# Side-chain replacements in a minibinder against a cellobiose-specific IIA component

The starting design is an 87-residue minibinder that lays its first and third helices against a mostly helical surface of its target, the cellobiose-specific IIA component of a Bacillota PTS system.

Target sequence: MDKLEQLAFELISNSGSARSHSFEALKLAKEGKIDQANEKIAIAREEILKAHKIQTQLIQKEANGDKIEVNILFIHAQDHLMTSILANDLIQEIIYMQEEINNFKK

Starting design: SRYDEIARELSREYLVLYDEFENIGDDEDAYQALIAKDEALADKVAAVAAGASPDNLQFLIILFLIANSLAYIISELRSRIARLRRQ

In silico complex, binder last:
């Protein structure tokens, strides 16, 4: 397997897992389990960080003059990374709003 | 080539910023300052991309990677600011 293709699949895998954990967090927050929701958010952030570090490796190669030849699979991996970051960002805000709603009902 | 030099320069600028991000203290003023630097570099990347020939797809993809990486750092810094403000 080409090295770039391997990195693209790792980007997709970590990003997808982060997105899944973010939505699990949303479900937990809607059930009132805010602490468990925050734990899932933390896991998602760790997975997004792993994906970002893979991307930083590519930028380091470019900075060193080591040309990389990116392809459509790698561009698609960017979609997974960016949508996972967006989902996590929005869900964090939704969890905060849900926590405030739960507090008003008390 | 000129595109190769520009891509290398922007990549190095990003890595300097990333190093600052990795070593940043838990301080809202520091976070805001780094956000400003991040936004300035993102604007520079966008301006370079807008002026680039569409024939150089490889160059545009490298700029896209840098832009996406800058967006991640903004996301993380804003999350940290929100956490500090809620304490």
């Amino acid at each position: 397997m080409d090295k770039l293709e391997q990195l693209a699949f790792e980007l997709i895998s970590n990003s997808g897992s982060a997105r899944s954990h973010s939505f699990e967090a949303l479900k937990l927050a809607k059930e009132g389990k805010i602490d468990q929701a925050n734990e899932k958010i933390a896991i998602a952030r760790e997975e997004i960080l792993k994906a970002h570090k893979i991307q930083t490796q590519l930028i380091q190669k470019e900075a060193n003059g080591d040309k990389i030849e990116v392809n459509i699979l790698f561009i698609h991996a960017q979609d997974h990374l960016m949508t996972s970051i967006l989902a996590n960002d929005l869900i964090q805000e939704i969890i905060y709003m849900q926590e405030e709603i739960n507090n008003f009902k008390k | 080539s000129r595109y190769d030099e520009i891509a290398r320069e922007l990549s190095r600028e990003y890595l300097v910023l990333y190093d600052e991000f990795e070593n940043i203290g838990d301080d809202e003023d520091a976070y805001q300052a780094l956000i400003a630097k991040d936004e300035a570099l993102a604007d520079k990347v966008a301006a370079v991309a807008a002026g680039a020939s569409p024939d150089n797809l490889q160059f545009l993809i490298i700029l896209f990677l840098i832009a996406n990486s800058l967006a991640y750092i903004i996301s993380e810094l804003r999350s940290r600011i929100a956490r500090l403000r809620r304490q």

From the binder's helix 1, Tyr14, Leu15 and Tyr18 meet the target's His52, Thr56, Ile59 and Gln60. Helix 3 runs from the target's loop around Ile68, past Gln55 and Gln78, to Arg45 and Tyr96. All structures, and all verdicts on binding, come from computation rather than measurement.

Each variant makes replacements in the baseline, the best binder design so far.

## 1. p.Ser79Tyr

In helix 3, Ser79 hydrogen-bonds to the target's Gln92. What does a tyrosine do here?

It is predicted to strengthen binding and joins the baseline. Tyr79 rests against target Arg45 and Gln92, while binder Ala82 reaches target Tyr96. The ring's broader surface probably outweighs the lost bond.

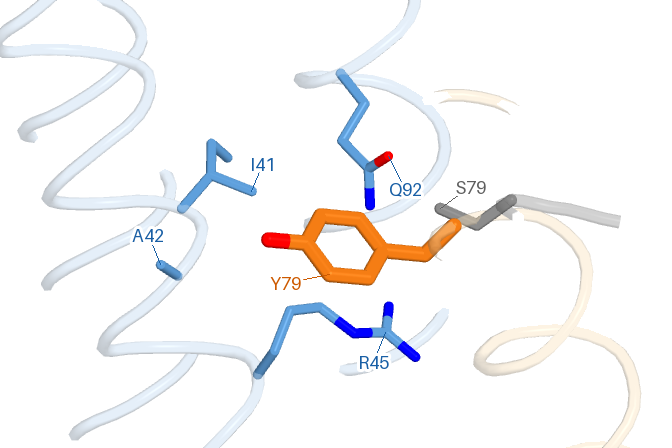
The p.Ser79Tyr site, with the old side chain gray, the new one orange, and target Ile41, Ala42, Arg45 and Gln92 blue. Throughout, dashed lines are the polar contacts of just the one model drawn; the discussion ignores those that don't recur across predictions.

## 2. p.Ile61Gly

Ile61, early in helix 3, lies against target Val70 and Ile75. What follows from removing its side chain?

The variant scores above the baseline and replaces it. Gly61 only grazes those residues, but binder Gln58 shifts its hydrogen bond from the backbone of target Ile68 to that of Val70. Less bulk may let the helix settle better against this loop.

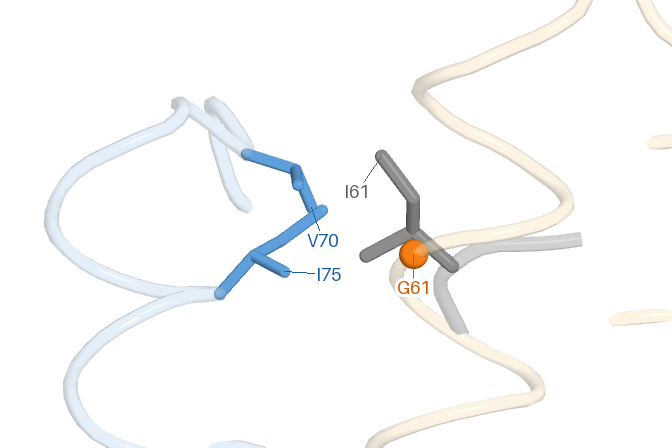
The p.Ile61Gly site beside target Val70 and Ile75.

## 3. p.Ile62Phe and p.Ser69Ala

In helix 3, Ile62 contacts target Glu62, Ile68 and Val70, while Ser69 brushes target His52, Gln55 and Ile59. How does enlarging one and trimming the other work out?

Predicted binding is about the same, so neither is kept. Phe62 holds target Glu62 and Ile68 but not Val70, and Ala69 sits against target Gln55. Small gains and losses may cancel.

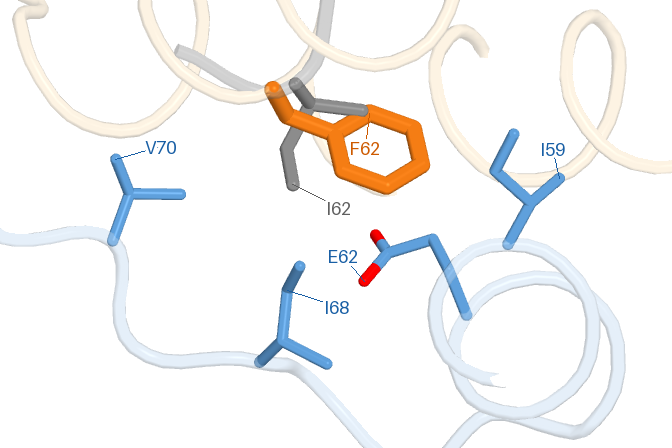
The p.Ile62Phe site with target Ile59, Glu62, Ile68 and Val70.

## 4. p.Asn68Tyr and p.Glu76Gln

Asn68 in helix 3 hydrogen-bonds to target Gln78 and touches Met82, and binder Glu76 forms a salt bridge with target Arg45. What happens when both change?

The result is a predicted loss. Tyr68 keeps both neighbours without the hydrogen bond, Gln76 offers Arg45 a neutral hydrogen bond, and binder Phe64 leaves target Ile75 and Gln78. Crowding, the missing charge or both could be responsible.

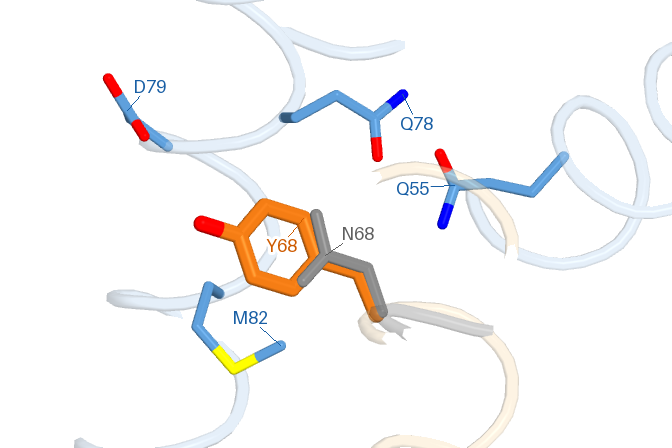
The p.Asn68Tyr site among target Gln55, Gln78, Asp79 and Met82.

## 5. p.Arg83Met

Arg83, late in helix 3, has no lasting contact with the target. Does methionine change the picture?

The variant scores level with the baseline, which stays. Met83 finds no regular partner either, suggesting that this position lies outside the working interface.

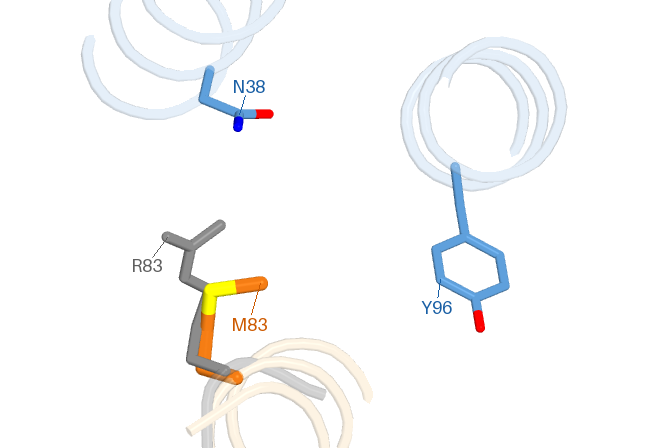
The p.Arg83Met site with target Asn38 and Tyr96.

## 6. p.Asn68Ala

What if Asn68, which bonds to target Gln78 and leans on Met82, is shortened to alanine?

Predicted binding hardly moves, and asparagine stays. Ala68 still touches Met82, as binder Phe64 now does too. The hydrogen bond seems dispensable, perhaps because nonpolar contact compensates.

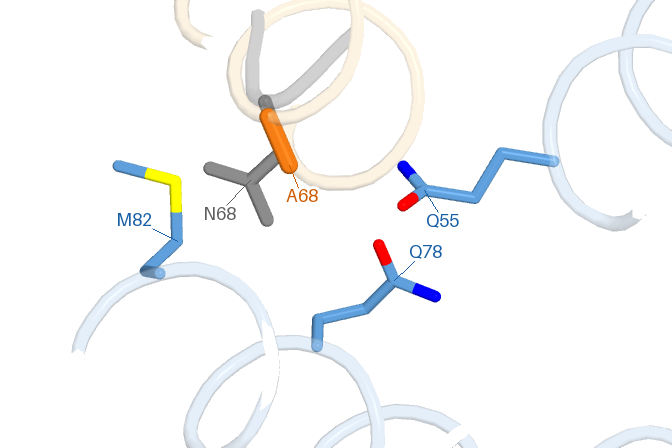
The p.Asn68Ala site near target Gln55, Gln78 and Met82.

## 7. p.Tyr72Gln and p.Arg86Phe

Tyr72 in helix 3 covers target Ile48, Leu49, His52 and Ile85, and Arg86 at the helix's end hydrogen-bonds to target Tyr96. How does this pair of replacements fare?

It roughly ties with the baseline and is set aside. Gln72 bonds to the backbone of target Ile48 and retains His52 and Ile85, while Phe86 lies against target Tyr96. The new interactions may offset those given up.

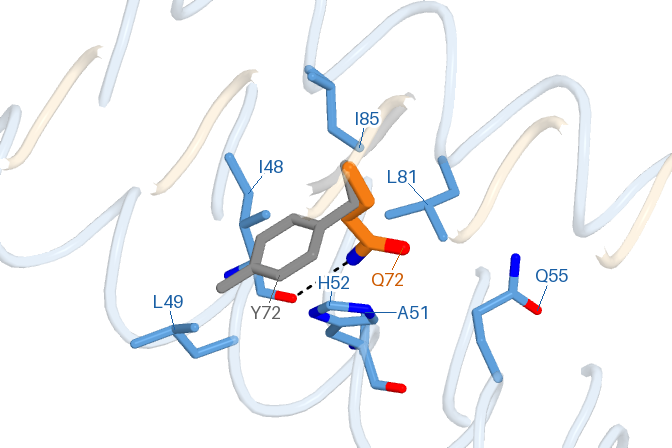
The p.Tyr72Gln site, with target residues including Ile48, Leu49, His52 and Ile85.

## 8. p.Arg83His

Arg83 still lacks a consistent partner on the target. What does histidine offer?

There is no clear predicted change, and the baseline stands. His83 only skims target Tyr96, probably too lightly to matter.

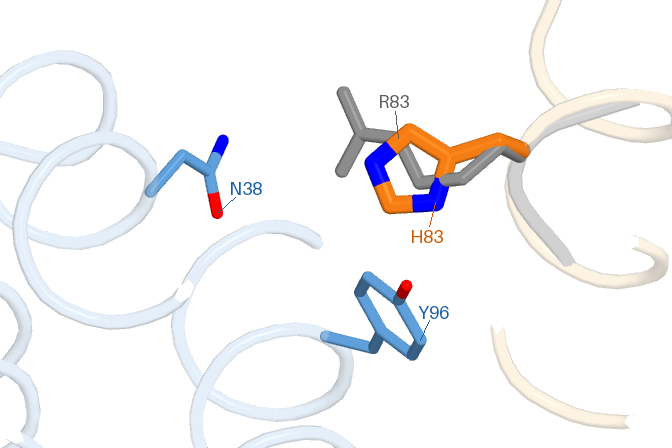
The p.Arg83His site with target Asn38 and Tyr96.

## 9. p.Ser69Ala and p.Ile73His

Ser69 lightly touches target His52, Gln55 and Ile59, and Ile73, a turn further along helix 3, just reaches His52. What comes of replacing both?

This variant is a better predicted binder, and both replacements are carried forward. Ala69 nestles against target Gln55, and His73 hydrogen-bonds to target His52. Binder Tyr14 also gains a bond to target Thr56, and binder Tyr79 reaches target Ile41. A snug methyl group and a polar partner for His52 could both help, but neither is tested alone.

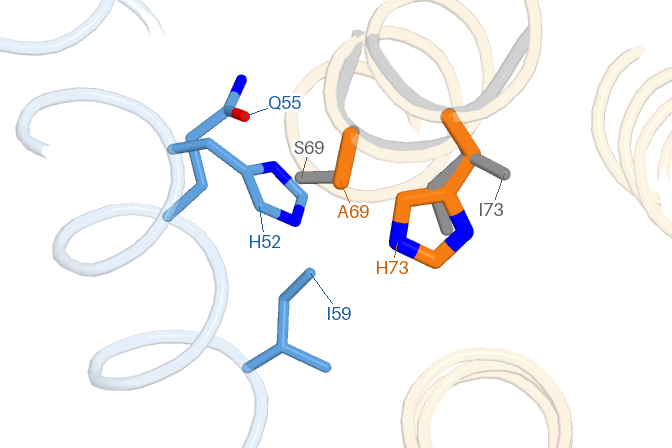
The p.Ser69Ala and p.Ile73His sites facing target His52, Gln55 and Ile59.

## 10. p.Asp4Tyr and p.Ala69Tyr

Asp4 in helix 1 forms a salt bridge with target Lys67, and binder Ala69 abuts target Gln55. What do tyrosines at both positions bring?

They bring a large predicted loss. Tyr4 hydrogen-bonds to Lys67 without pairing charges. Tyr69 contacts target His52, Gln55 and Ile59, while binder Tyr14 loses target Thr56. The ring at 69 may intrude on Tyr14's space, though the lost salt bridge could also contribute.

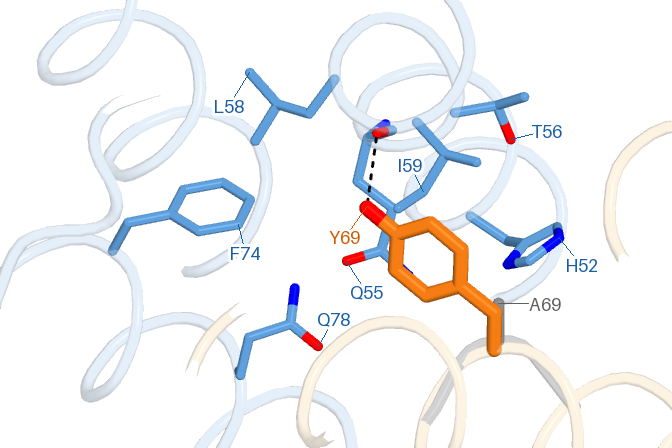
The p.Ala69Tyr site, with target residues including His52, Gln55, Thr56 and Ile59.

## 11. p.Ala7His and p.Asn68Ser

Ala7 in helix 1 touches target Glu62, while binder Asn68 engages target Gln78 and Met82. How do histidine and serine compare?

Together they are predicted to weaken binding. His7 hydrogen-bonds to target Glu62, and Ser68 to target Gln55 and Gln78. However, binder Tyr14 and Tyr72 lose their packing against target Thr56 and Ile85, respectively. The added bonds may not repay that, since polar groups must shed water to form them.

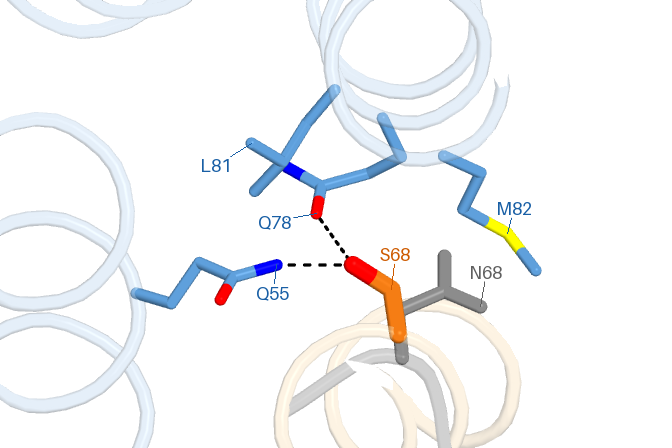
The p.Asn68Ser site among target Gln55, Gln78, Leu81 and Met82.

## 12. p.Ala7Asn

What if Ala7, resting on target Glu62, becomes asparagine?

The variant scores about even and is not adopted. Asn7 meets the same glutamate, so there appears to be room for a somewhat larger side chain, but no reward.

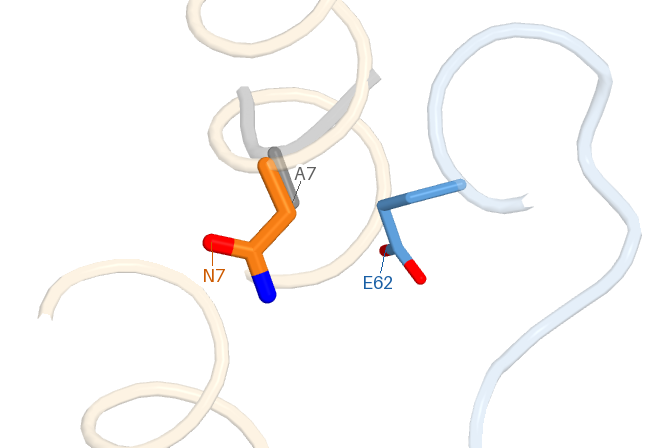
The p.Ala7Asn site beside target Glu62.

## 13. p.Leu15Thr

Leu15 in helix 1 lies across target Ile59 and Gln60. What is the effect of a smaller, more polar residue?

Predicted binding is essentially preserved, and leucine remains. Thr15 makes only glancing contact with target Gln60 and Ala63, which suggests that the leucine's packing contributes little.

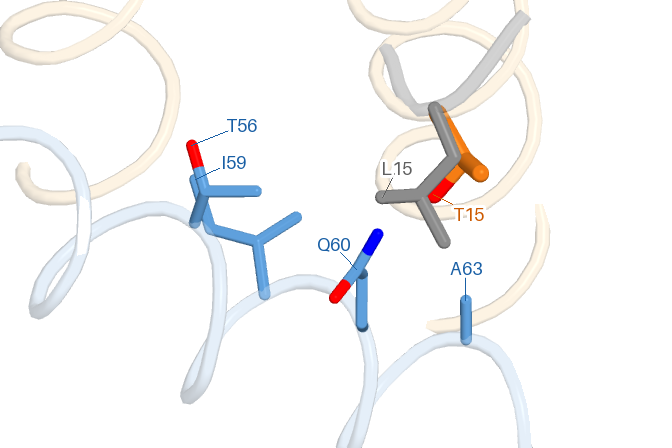
The p.Leu15Thr site with target Thr56, Ile59, Gln60 and Ala63.

## 14. p.Ala7Leu and p.Ala69Gly

Ala7 and Ala69 touch target Glu62 and Gln55, respectively. What happens when the first grows and the second shrinks?

The variant is a poorer predicted binder. Leu7 keeps Glu62, but Gly69 scarcely reaches target His52 and Gln55, and binder Tyr14 lets go of target Thr56. Glycine may leave a gap or loosen the helix here, although the leucine's share is unknown.

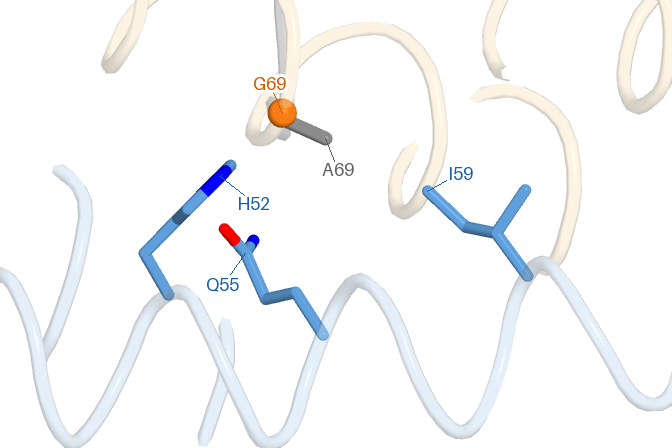
The p.Ala69Gly site facing target His52, Gln55 and Ile59.

## 15. p.Arg12Met

Arg12 in helix 1 leans on target Ala63. How does methionine serve in its place?

The prediction is much the same, so arginine stays. Met12 hardly meets Ala63 and no other contacts shift, as would fit a peripheral position.

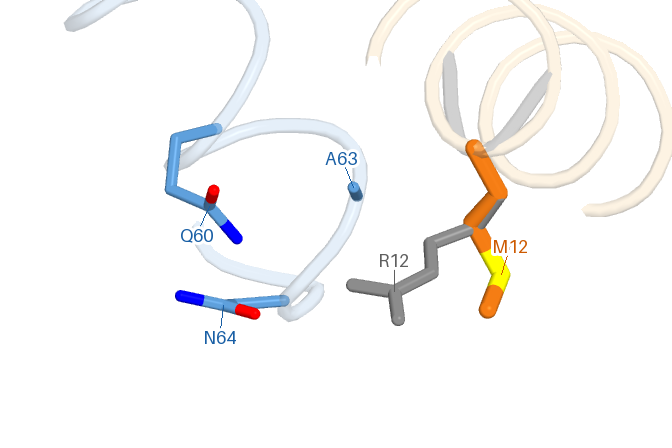
The p.Arg12Met site near target Gln60, Ala63 and Asn64.

## 16. p.Ala69Lys

Ala69 presents a methyl group to target Gln55. What does a long, charged side chain do there?

It scores far below the baseline. Lys69 hydrogen-bonds to target His52 and Thr56 and lies along Gln55 and Ile59, while binder Tyr14 loses its bonds to His52 and Thr56. Lysine appears to take over the tyrosine's partners, and partly burying its charge may add to the cost.

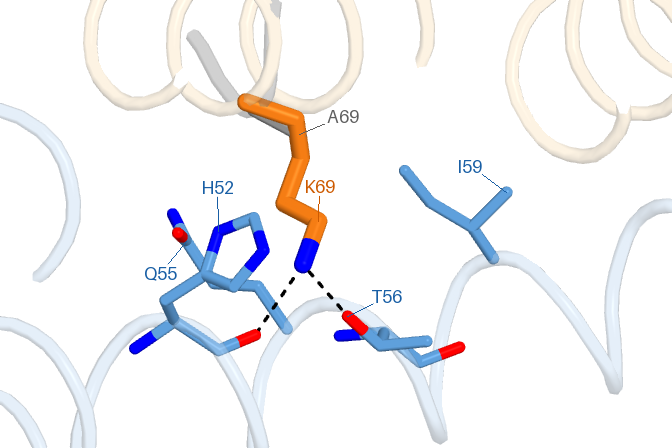
The p.Ala69Lys site among target His52, Gln55, Thr56 and Ile59.

## 17. p.Tyr14Gln

Tyr14 in helix 1 hydrogen-bonds to target His52 and Thr56 and presses against Thr56 and Ile59. How does glutamine, also able to form hydrogen bonds, perform?

It is predicted to weaken binding greatly. The variant cannot be placed reliably on the target, so its contacts are unknown. Glutamine plausibly lacks the reach and flat surface to do both of tyrosine's jobs.

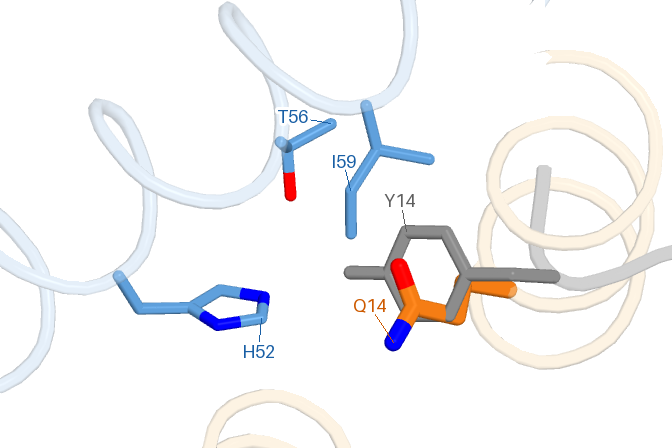
The p.Tyr14Gln variant laid onto the baseline's pose, with target His52, Thr56 and Ile59.

## 18. p.Asn68Ser

Asn68 bonds to target Gln78 and touches Met82. What does serine do as the only replacement?

It leaves predicted binding about unchanged and is not kept. Ser68 bonds to target Gln55 and retains Met82. The loss in variant 11 therefore probably stems from p.Ala7His or from the combination.

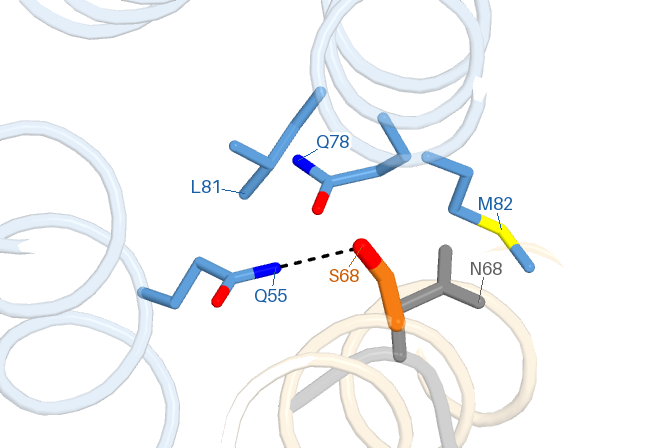
The p.Asn68Ser site with target Gln55, Gln78, Leu81 and Met82.

## 19. p.Leu65Phe

Leu65 in helix 3 sits among target Gln55, Leu58, Ile59 and Phe74. How does an aromatic ring suit this spot?

The variant scores below the baseline. Phe65 keeps target Phe74 but otherwise contacts Ile68, Val70 and Gln78, and binder Leu15 and Ala69 lose target Ile59 and Gln55, respectively. The ring seems unable to fit where leucine does, unsettling its neighbours.

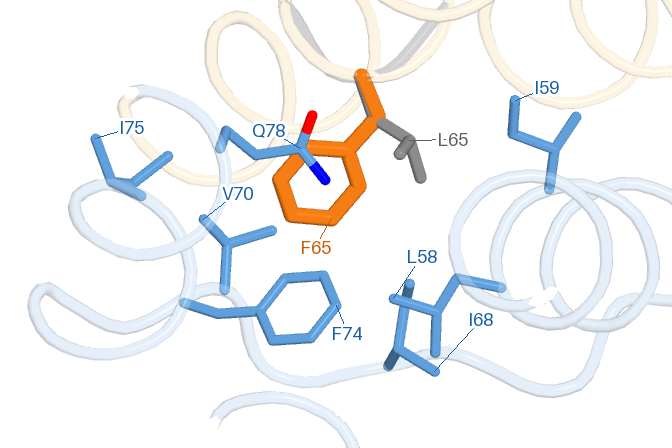
The p.Leu65Phe site, with target residues including Leu58, Ile68, Val70, Phe74 and Gln78.

## The final design and what the target favors

The best design is variant 9, which carries p.Ile61Gly, p.Ser69Ala, p.Ile73His and p.Ser79Tyr. It is a far better predicted binder than the start, and its interface is modelled with confidence.

Final sequence: SRYDEIARELSREYLVLYDEFENIGDDEDAYQALIAKDEALADKVAAVAAGASPDNLQFLGILFLIANALAYHISELRYRIARLRRQ

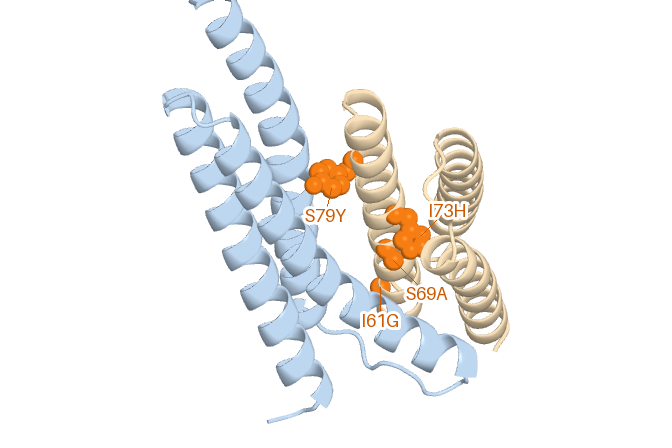
The whole final complex, with the target pale blue, the binder pale orange and side chains that differ from the start as orange spheres.

The predictions favor a closely fitted core over the target's His52, Gln55, Thr56 and Ile59. On the binder, that means tyrosine at 14 to combine packing with hydrogen bonds, leucine rather than phenylalanine at 65, and a small alanine at 69, accompanied by histidine at 73. On either side, they favor glycine over isoleucine at 61, beside the target's loop, and tyrosine at 79, against target Ile41, Arg45 and Gln92.

Binder positions 12, 15 and 83 tolerate the replacements tried, as 7 does asparagine and 68 does alanine or serine. Keeping the salt bridges of binder Asp4 and Glu76 is prudent, though each is removed only alongside another change. The predictions argue against giving up the ring at 14, enlarging 65 or putting a long side chain at 69, where new contacts appear to come at the expense of Tyr14.